# Substitutions in a minibinder against SEN15

The target was the tRNA-splicing endonuclease subunit SEN15, from Boreoeutheria.

Target sequence: MCALLCIWLTWYLEMMELDIGDATQVYIAFLVYLDLMESKSWHEVNCVGIPELQLICLVGTEIEGEGLQTVVPTPISASLSHNRIREILKASRKLQGDPDSPMSFTLAIVESDSTIVYYKLTDGFMLPEPQTISLRR

Starting binder sequence: GPEERYERHAEIIMALLFEAIELMKRVKAILERSSLSEERKAEIEREGDAIEREMVAIFEAFFAGGSSDAENDALVAQLRRLRDRMRAILARVQ

All structures and binding outcomes here were computed predictions, not measurements.

## Step 1: L17V+F18L+D49E

Taken as a set, L17V+F18L+D49E was predicted to strongly disfavor binding. In the starting binder's first helix, Phe18 lay against target Leu9, Tyr12 and Leu13, while binder Leu17 and Asp49 only grazed the target. The variant could not be placed reliably. Shrinking neighboring hydrophobic side chains may have loosened the fit, but no substitution was tested alone. The starting design remained the parent.

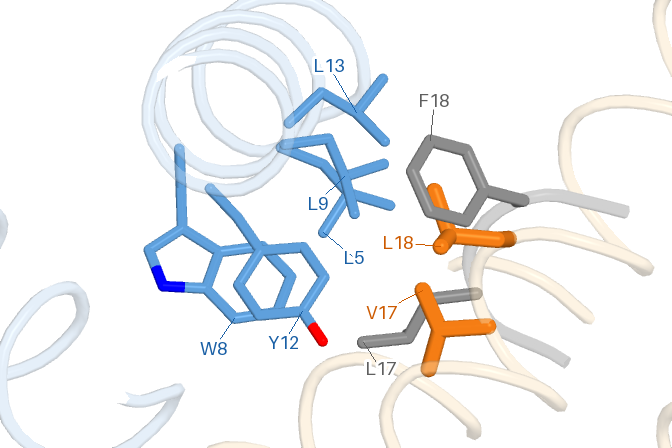
F18L and L17V are shown near target Leu5, Trp8, Leu9, Tyr12 and Leu13, with old side chains gray, new ones orange and target residues blue. Dashes in these pictures mark polar contacts in a single prediction; some don't hold up in repeat predictions, and the text doesn't count them.

## Step 2: F59N+F63Q

As for F59N+F63Q, the binder ended up with far weaker predicted binding. Both phenylalanines, on its second helix, had rested against target Trp8 and Tyr27, with Phe63 also reaching target Ala23. No dependable complex emerged, probably because small polar amides are poor replacements for rings on an aromatic surface.

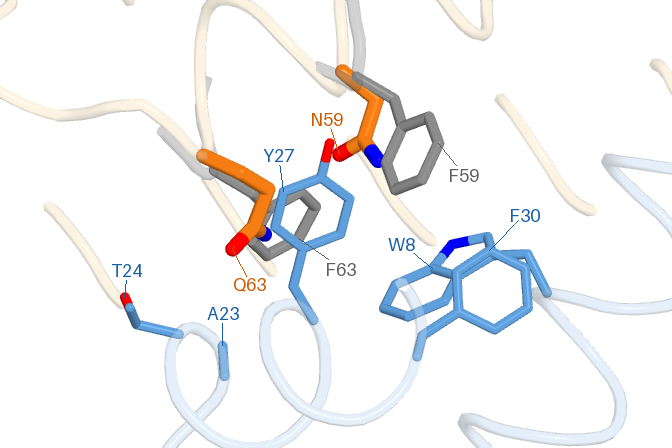
F59N and F63Q are overlaid on the parent's pose beside target Trp8, Ala23 and Tyr27.

## Step 3: L17I

Introducing L17I into the binder decreased its predicted affinity. Leu17, in the first helix, had brushed target Leu5, Trp8 and Leu9, and with isoleucine the binding mode became uncertain. Isoleucine has the same size but branches closer to the backbone. Such light contacts did not explain the loss.

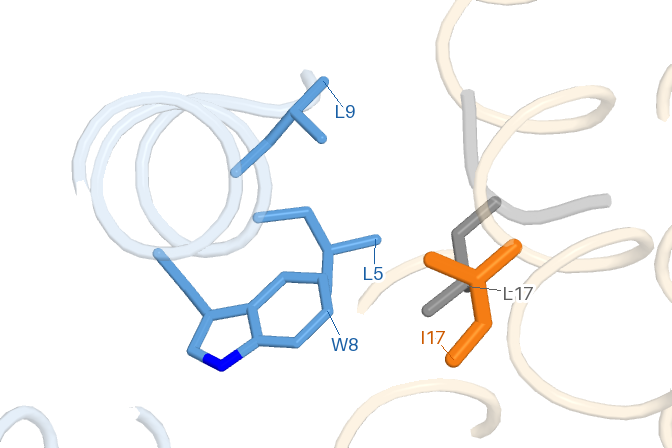
L17I is shown with target Leu5, Trp8 and Leu9.

## Step 4: F63L

As a result of F63L, much predicted affinity was lost. The binder's ring had met target Trp8, Ala23 and Tyr27, and the leucine variant had no convincing placement. Because leucine is also hydrophobic, this single substitution suggested that the site needed the size or flat face of a ring.

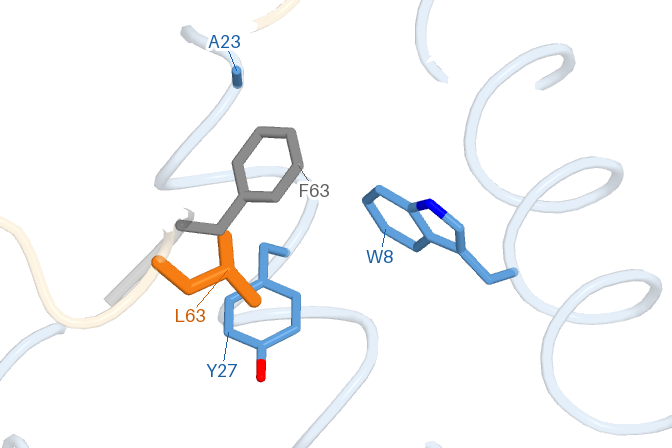
F63L is superimposed on the parent's pose near target Trp8, Ala23 and Tyr27.

## Step 5: V56L+M86R

As far as predicted binding went, V56L+M86R was highly detrimental. Binder Val56, in the second helix, had sat against target Leu5, while binder Met86, in the third, skimmed target Met1. The new complex was too uncertain to interpret. Leucine might have crowded the interface, or arginine might have disturbed the binder's own packing.

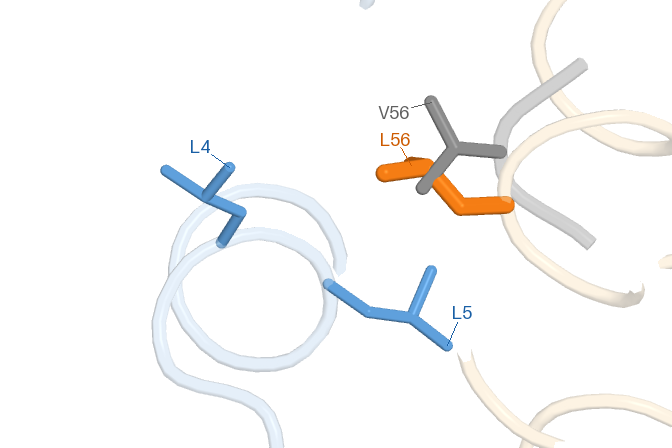
V56L is shown beside target Leu4 and Leu5.

## Step 6: K25I+E60R

Taken together, K25I+E60R appeared to weaken modeled binding greatly. Binder Lys25 had made only glancing contact with target Cys2 and Cys6, as had binder Glu60 with target Tyr27. The variant lacked a reliable placement, and those marginal contacts offered no clear reason. The starting design was still the parent.

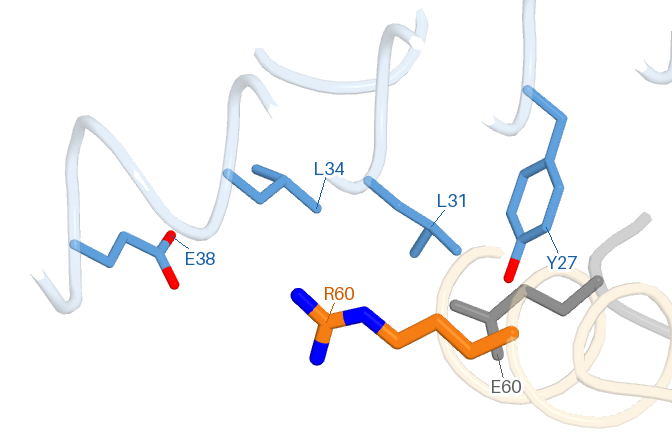
E60R is shown with target Tyr27, Leu31, Leu34 and Glu38.

## Step 7: L17I+K25E+K28E

With L17I+K25E+K28E, the binder ended up binding better in the prediction and became the new parent. Along its first helix, Ile17 settled against target Leu5, which leucine had only brushed. Binder Glu28 reached target Met1 where lysine had held no steady contact, and Glu25 stayed peripheral. Binder Tyr6 also gained a hydrogen bond to target Thr24, and binder Met14 and Phe59 picked up target Leu9 and Leu5, respectively.

Since L17I alone had been unfavorable, the glutamates apparently made the difference, perhaps in cooperation with it. Negative charge may have suited the target's nearby amino terminus better than the lysines did.

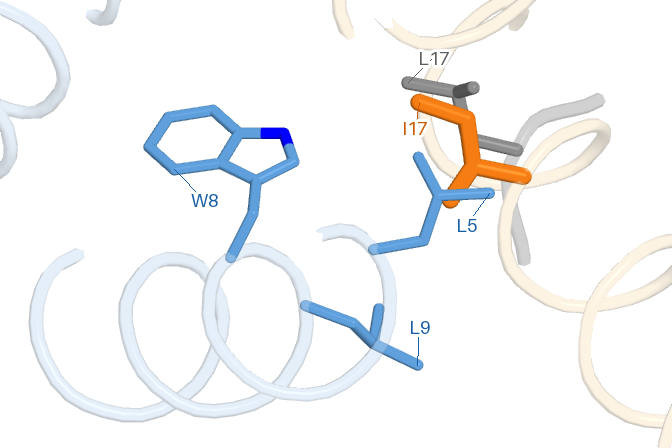
L17I is shown among target Leu5, Trp8 and Leu9.

## Step 8: E7F+E52K

Introducing E7F+E52K sharply decreased predicted affinity. Binder Glu7 had hydrogen-bonded to the backbone of target Ala23, and binder Glu52 to that of target Cys2 and Ala3. No trustworthy arrangement was found for the variant. The first turn of a helix exposes backbone NH groups that a carboxylate can satisfy. Neither new side chain could accept such bonds, which plausibly contributed.

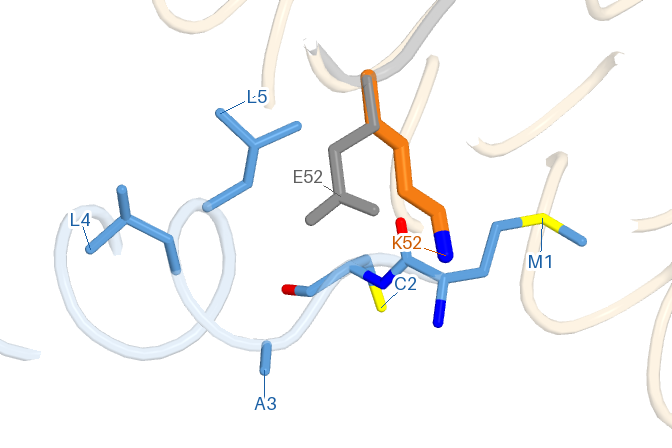
E52K is laid onto the parent's pose beside target Met1 through Leu5.

## Step 9: M14A+E52L+F63A

As a result of M14A+E52L+F63A, computed affinity fell steeply. Binder Met14 had covered target Trp8, Leu9 and Tyr12, and binder Phe63 had met target Trp8, Tyr12, Ala23 and Tyr27. The alanines removed most of that bulk, while E52L removed a partner for the target's backbone. Any of these losses could have left the variant without a clear binding mode.

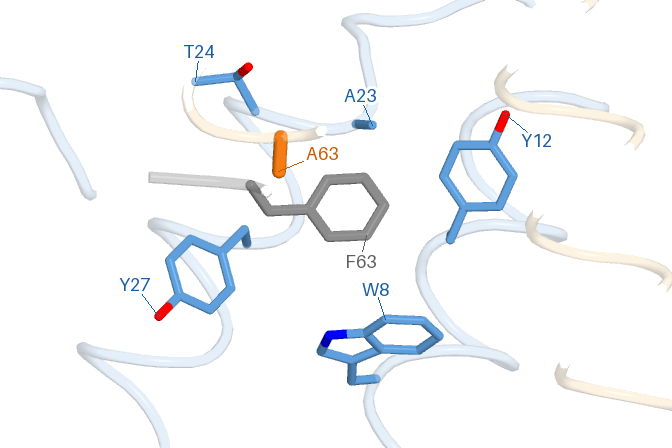
F63A is shown with target Trp8, Tyr12, Ala23 and Tyr27.

## Step 10: D49R+E52L

For predicted binding, D49R+E52L was severely detrimental. In the binder's second helix, Asp49 had grazed target Met1, while Glu52 combined its hydrogen bonds with packing against target Met1, Cys2 and Leu5. The variant could not be positioned with confidence. Every replacement of Glu52 fared badly, pointing to its carboxylate, although each came with other substitutions.

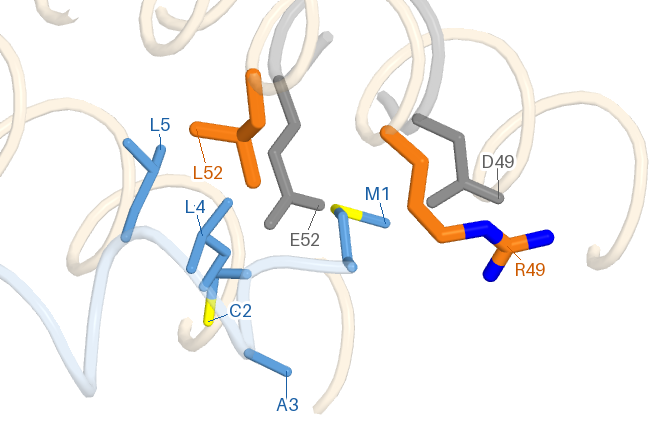
E52L and D49R are overlaid on the parent's pose near target Met1 through Leu5.

## Step 11: F18W

Taken on its own, F18W appeared to favor binding in the model, and it was carried forward. In the parent's first helix, Phe18 had packed against target Leu9 alone. Tryptophan kept that contact and extended to target Leu13. Those leucines lie a helical turn apart, and the larger indole ring probably spanned them more fully.

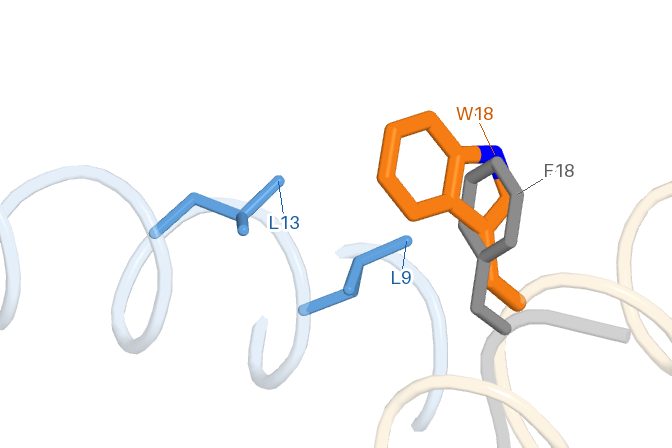
F18W is shown against target Leu9 and Leu13.

## Step 12: A10E+E60M

As for A10E+E60M, the binder ended up with better predicted binding and became the parent. Its Ala10 had scarcely reached target Tyr12, whereas Glu10 lay against that tyrosine and hydrogen-bonded to it. Binder Glu60 had skimmed target Tyr27, whereas Met60 nestled among target Tyr27, Phe30 and Leu31, a nonpolar patch suited to a flexible, uncharged side chain. Either substitution, or both, could have supplied the gain.

Elsewhere, binder Ile17 gained target Trp8, and binder Val27 and Asp49 gained target Met1. Binder Val56 lost target Leu5, and binder Glu52 gave up its packing with target Met1 and its hydrogen bond to Cys2.

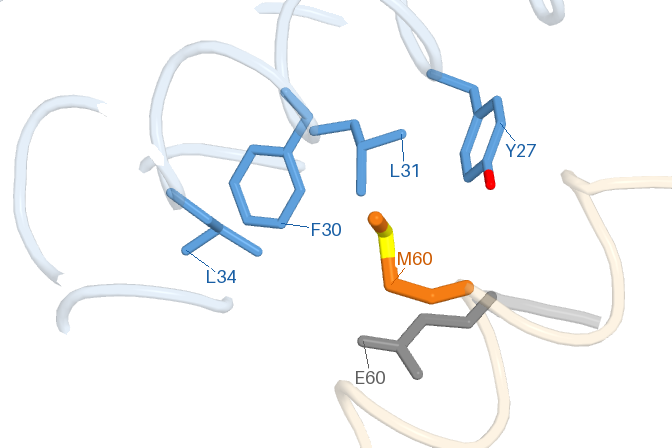
E60M is shown with target Tyr27, Phe30, Leu31 and Leu34.

## Step 13: I17V+V56M+A64M

Introducing I17V+V56M+A64M left predicted affinity about unchanged, so the parent was kept. Binder Val17 only brushed target Leu5 and Trp8, where isoleucine had packed, and binder Met56 met target Leu4 as valine had. At binder position 64, methionine traded target Tyr27 for Ile28 and Pro75. Other contacts shifted too: binder Phe59 and Met60 left target Phe30 and gained target Tyr27 and Ser112, respectively. Gains and losses may have canceled.

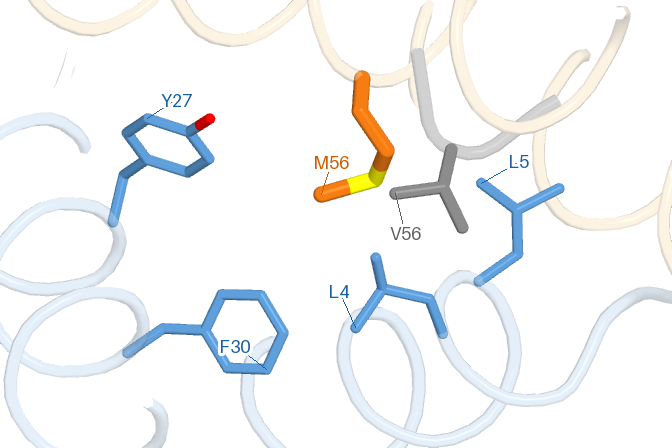
V56M is shown near target Leu4, Leu5, Tyr27 and Phe30.

## Step 14: M60K+F63L

As a result of M60K+F63L, a great deal of predicted affinity was lost. Binder Met60 and Phe63 had both pressed on target Tyr27 and its neighbors, and no reliable complex was obtained without them. Lysine brought a charge to a nonpolar patch, but its share was unclear because F63L alone had been very damaging in step 4.

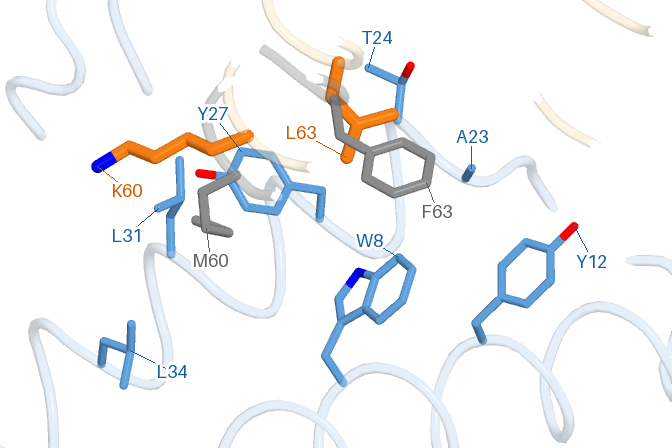
F63L and M60K are shown with target Trp8, Tyr12, Ala23, Tyr27 and Leu31.

## Step 15: M60V

As far as modeled binding went, M60V was detrimental. Binder Val60 retained target Tyr27 and Leu31 but no longer reached Phe30, and binder Ala64 lost its contact with target Tyr27. Both side chains are hydrophobic, so methionine's advantage probably lay in its length and flexibility.

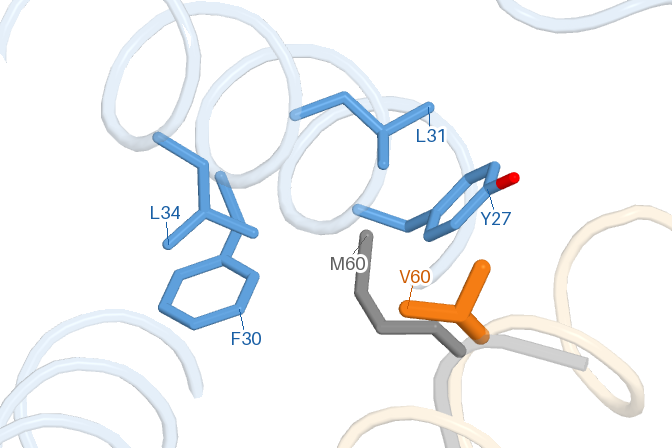
M60V is shown beside target Tyr27, Phe30, Leu31 and Leu34.

## Step 16: E10R+M14Y+E45D

Taken as a group, E10R+M14Y+E45D was predicted to disfavor binding heavily. Binder Arg10 lost the hydrogen bond to target Tyr12 and, like binder Asp45, held no steady contact. Binder Tyr14 merely grazed target Tyr12 and Leu13, where methionine had fitted against Trp8, Leu9 and Tyr12.

The whole binder shifted, losing first-helix contacts at Ile17, Trp18 and Ile21 while gaining others at Val56 and Phe59. A rigid ring may have fitted poorly in methionine's place, though the lost hydrogen bond could also have mattered.

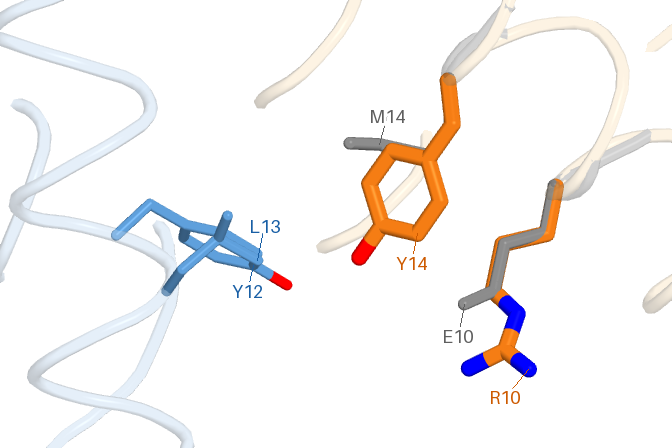
M14Y and E10R are shown near target Tyr12 and Leu13, with the parent laid onto the new pose.

## Step 17: W18F+F59L+S67G

With W18F+F59L+S67G, the binder ended up with much weaker predicted binding. Its Phe18 kept target Leu9 but lost Leu13, reversing step 11. Binder Leu59 held only target Trp8, where phenylalanine had also reached Leu5 and Phe30. Binder position 67, in a loop, made no lasting contact either way. The smaller interface side chains were the likelier cause, although glycine could have loosened the loop.

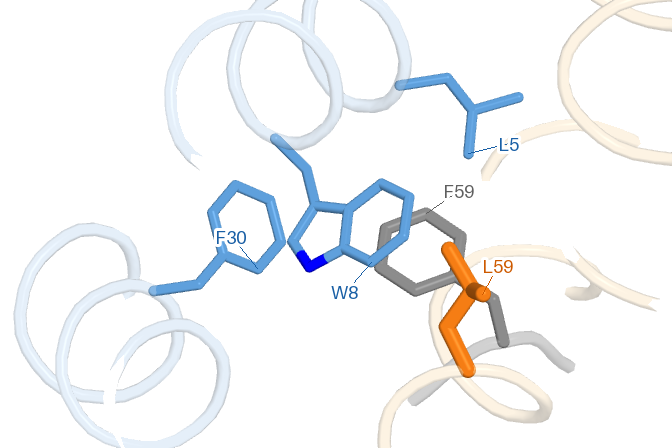
F59L is shown with target Leu5, Trp8 and Phe30.

## Step 18: I21S+M55E+A64V

Introducing I21S+M55E+A64V greatly decreased computed affinity. Binder Ile21 had rested on target Leu5, Cys6 and Leu9, binder Met55 on target Leu5, and binder Ala64 on target Tyr27. The variant gave no credible bound arrangement. Serine and glutamate probably spoiled the nonpolar surroundings of target Leu5, but their effects could not be separated from valine's.

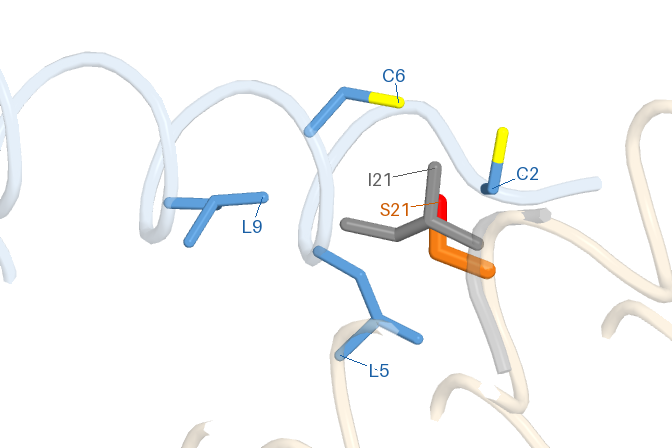
I21S is superimposed on the parent's pose near target Cys2, Leu5, Cys6 and Leu9.

## Step 19: I44N

As a result of I44N, predicted affinity was essentially neither gained nor lost, and the parent was retained. At this position in the binder's second helix, both side chains only skimmed target Met1, although binder Asp49 lost its packing there. The position seemed too peripheral for polarity to matter much.

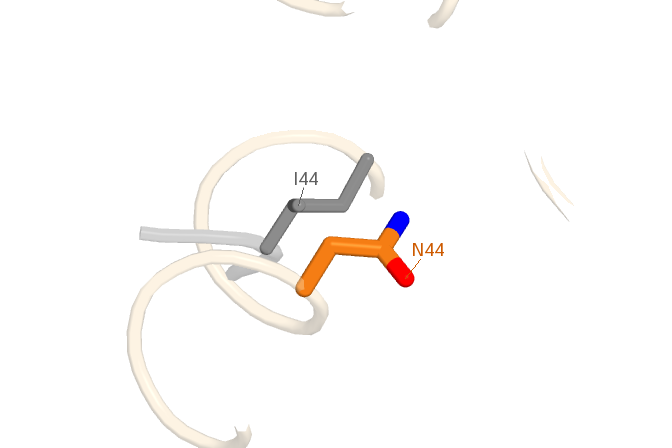
I44N is shown with no target residue close enough to be drawn.

## The resulting design

The best design was the parent established in step 12. It carried A10E+L17I+F18W+K25E+K28E+E60M, had a confidently modeled interface, and was predicted to bind far better than the start.

Final binder sequence: GPEERYERHEEIIMALIWEAIELMERVEAILERSSLSEERKAEIEREGDAIEREMVAIFMAFFAGGSSDAENDALVAQLRRLRDRMRAILARVQ

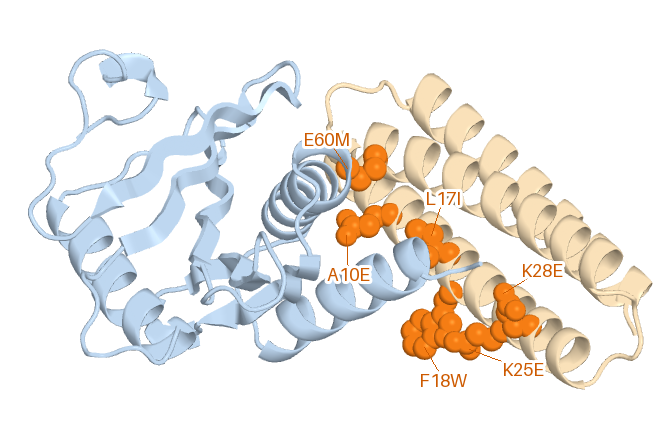
The whole final complex is shown with the target pale blue, the binder pale orange and the side chains that differ from the start as orange spheres.

## What SEN15 wanted from a binder

The predictions favored close hydrophobic coverage of the target helix bearing Leu5, Trp8, Leu9, Tyr12 and Leu13. The binder supplied it with nonpolar chains at Met14, Ile17, Ile21, Met24 and Met55, and with a large ring at position 18, where tryptophan outperformed phenylalanine. Ile17 was favorable only in company with K25E+K28E.

Around target Trp8, Tyr27, Phe30 and Leu31, the models preferred aromatic rings at binder positions 59 and 63 and a long, flexible nonpolar chain at 60. Single substitutions supported Phe63 and Met60, while the case for Phe59 rested on combined ones.

At the edges, the favored designs used glutamates. Binder Glu52 hydrogen-bonded to the backbone of target Ala3, Leu4 and Leu5, binder Glu28 to the backbone of target Met1, and binder Glu10 to target Tyr12. None of these was tested alone.

The predictions argued against shrinking the central hydrophobic side chains, making them polar or charged, and exchanging the hydrogen-bonding glutamates for positive or nonpolar residues. Even a conservative exchange, such as F63L or M60V, was predicted to weaken binding.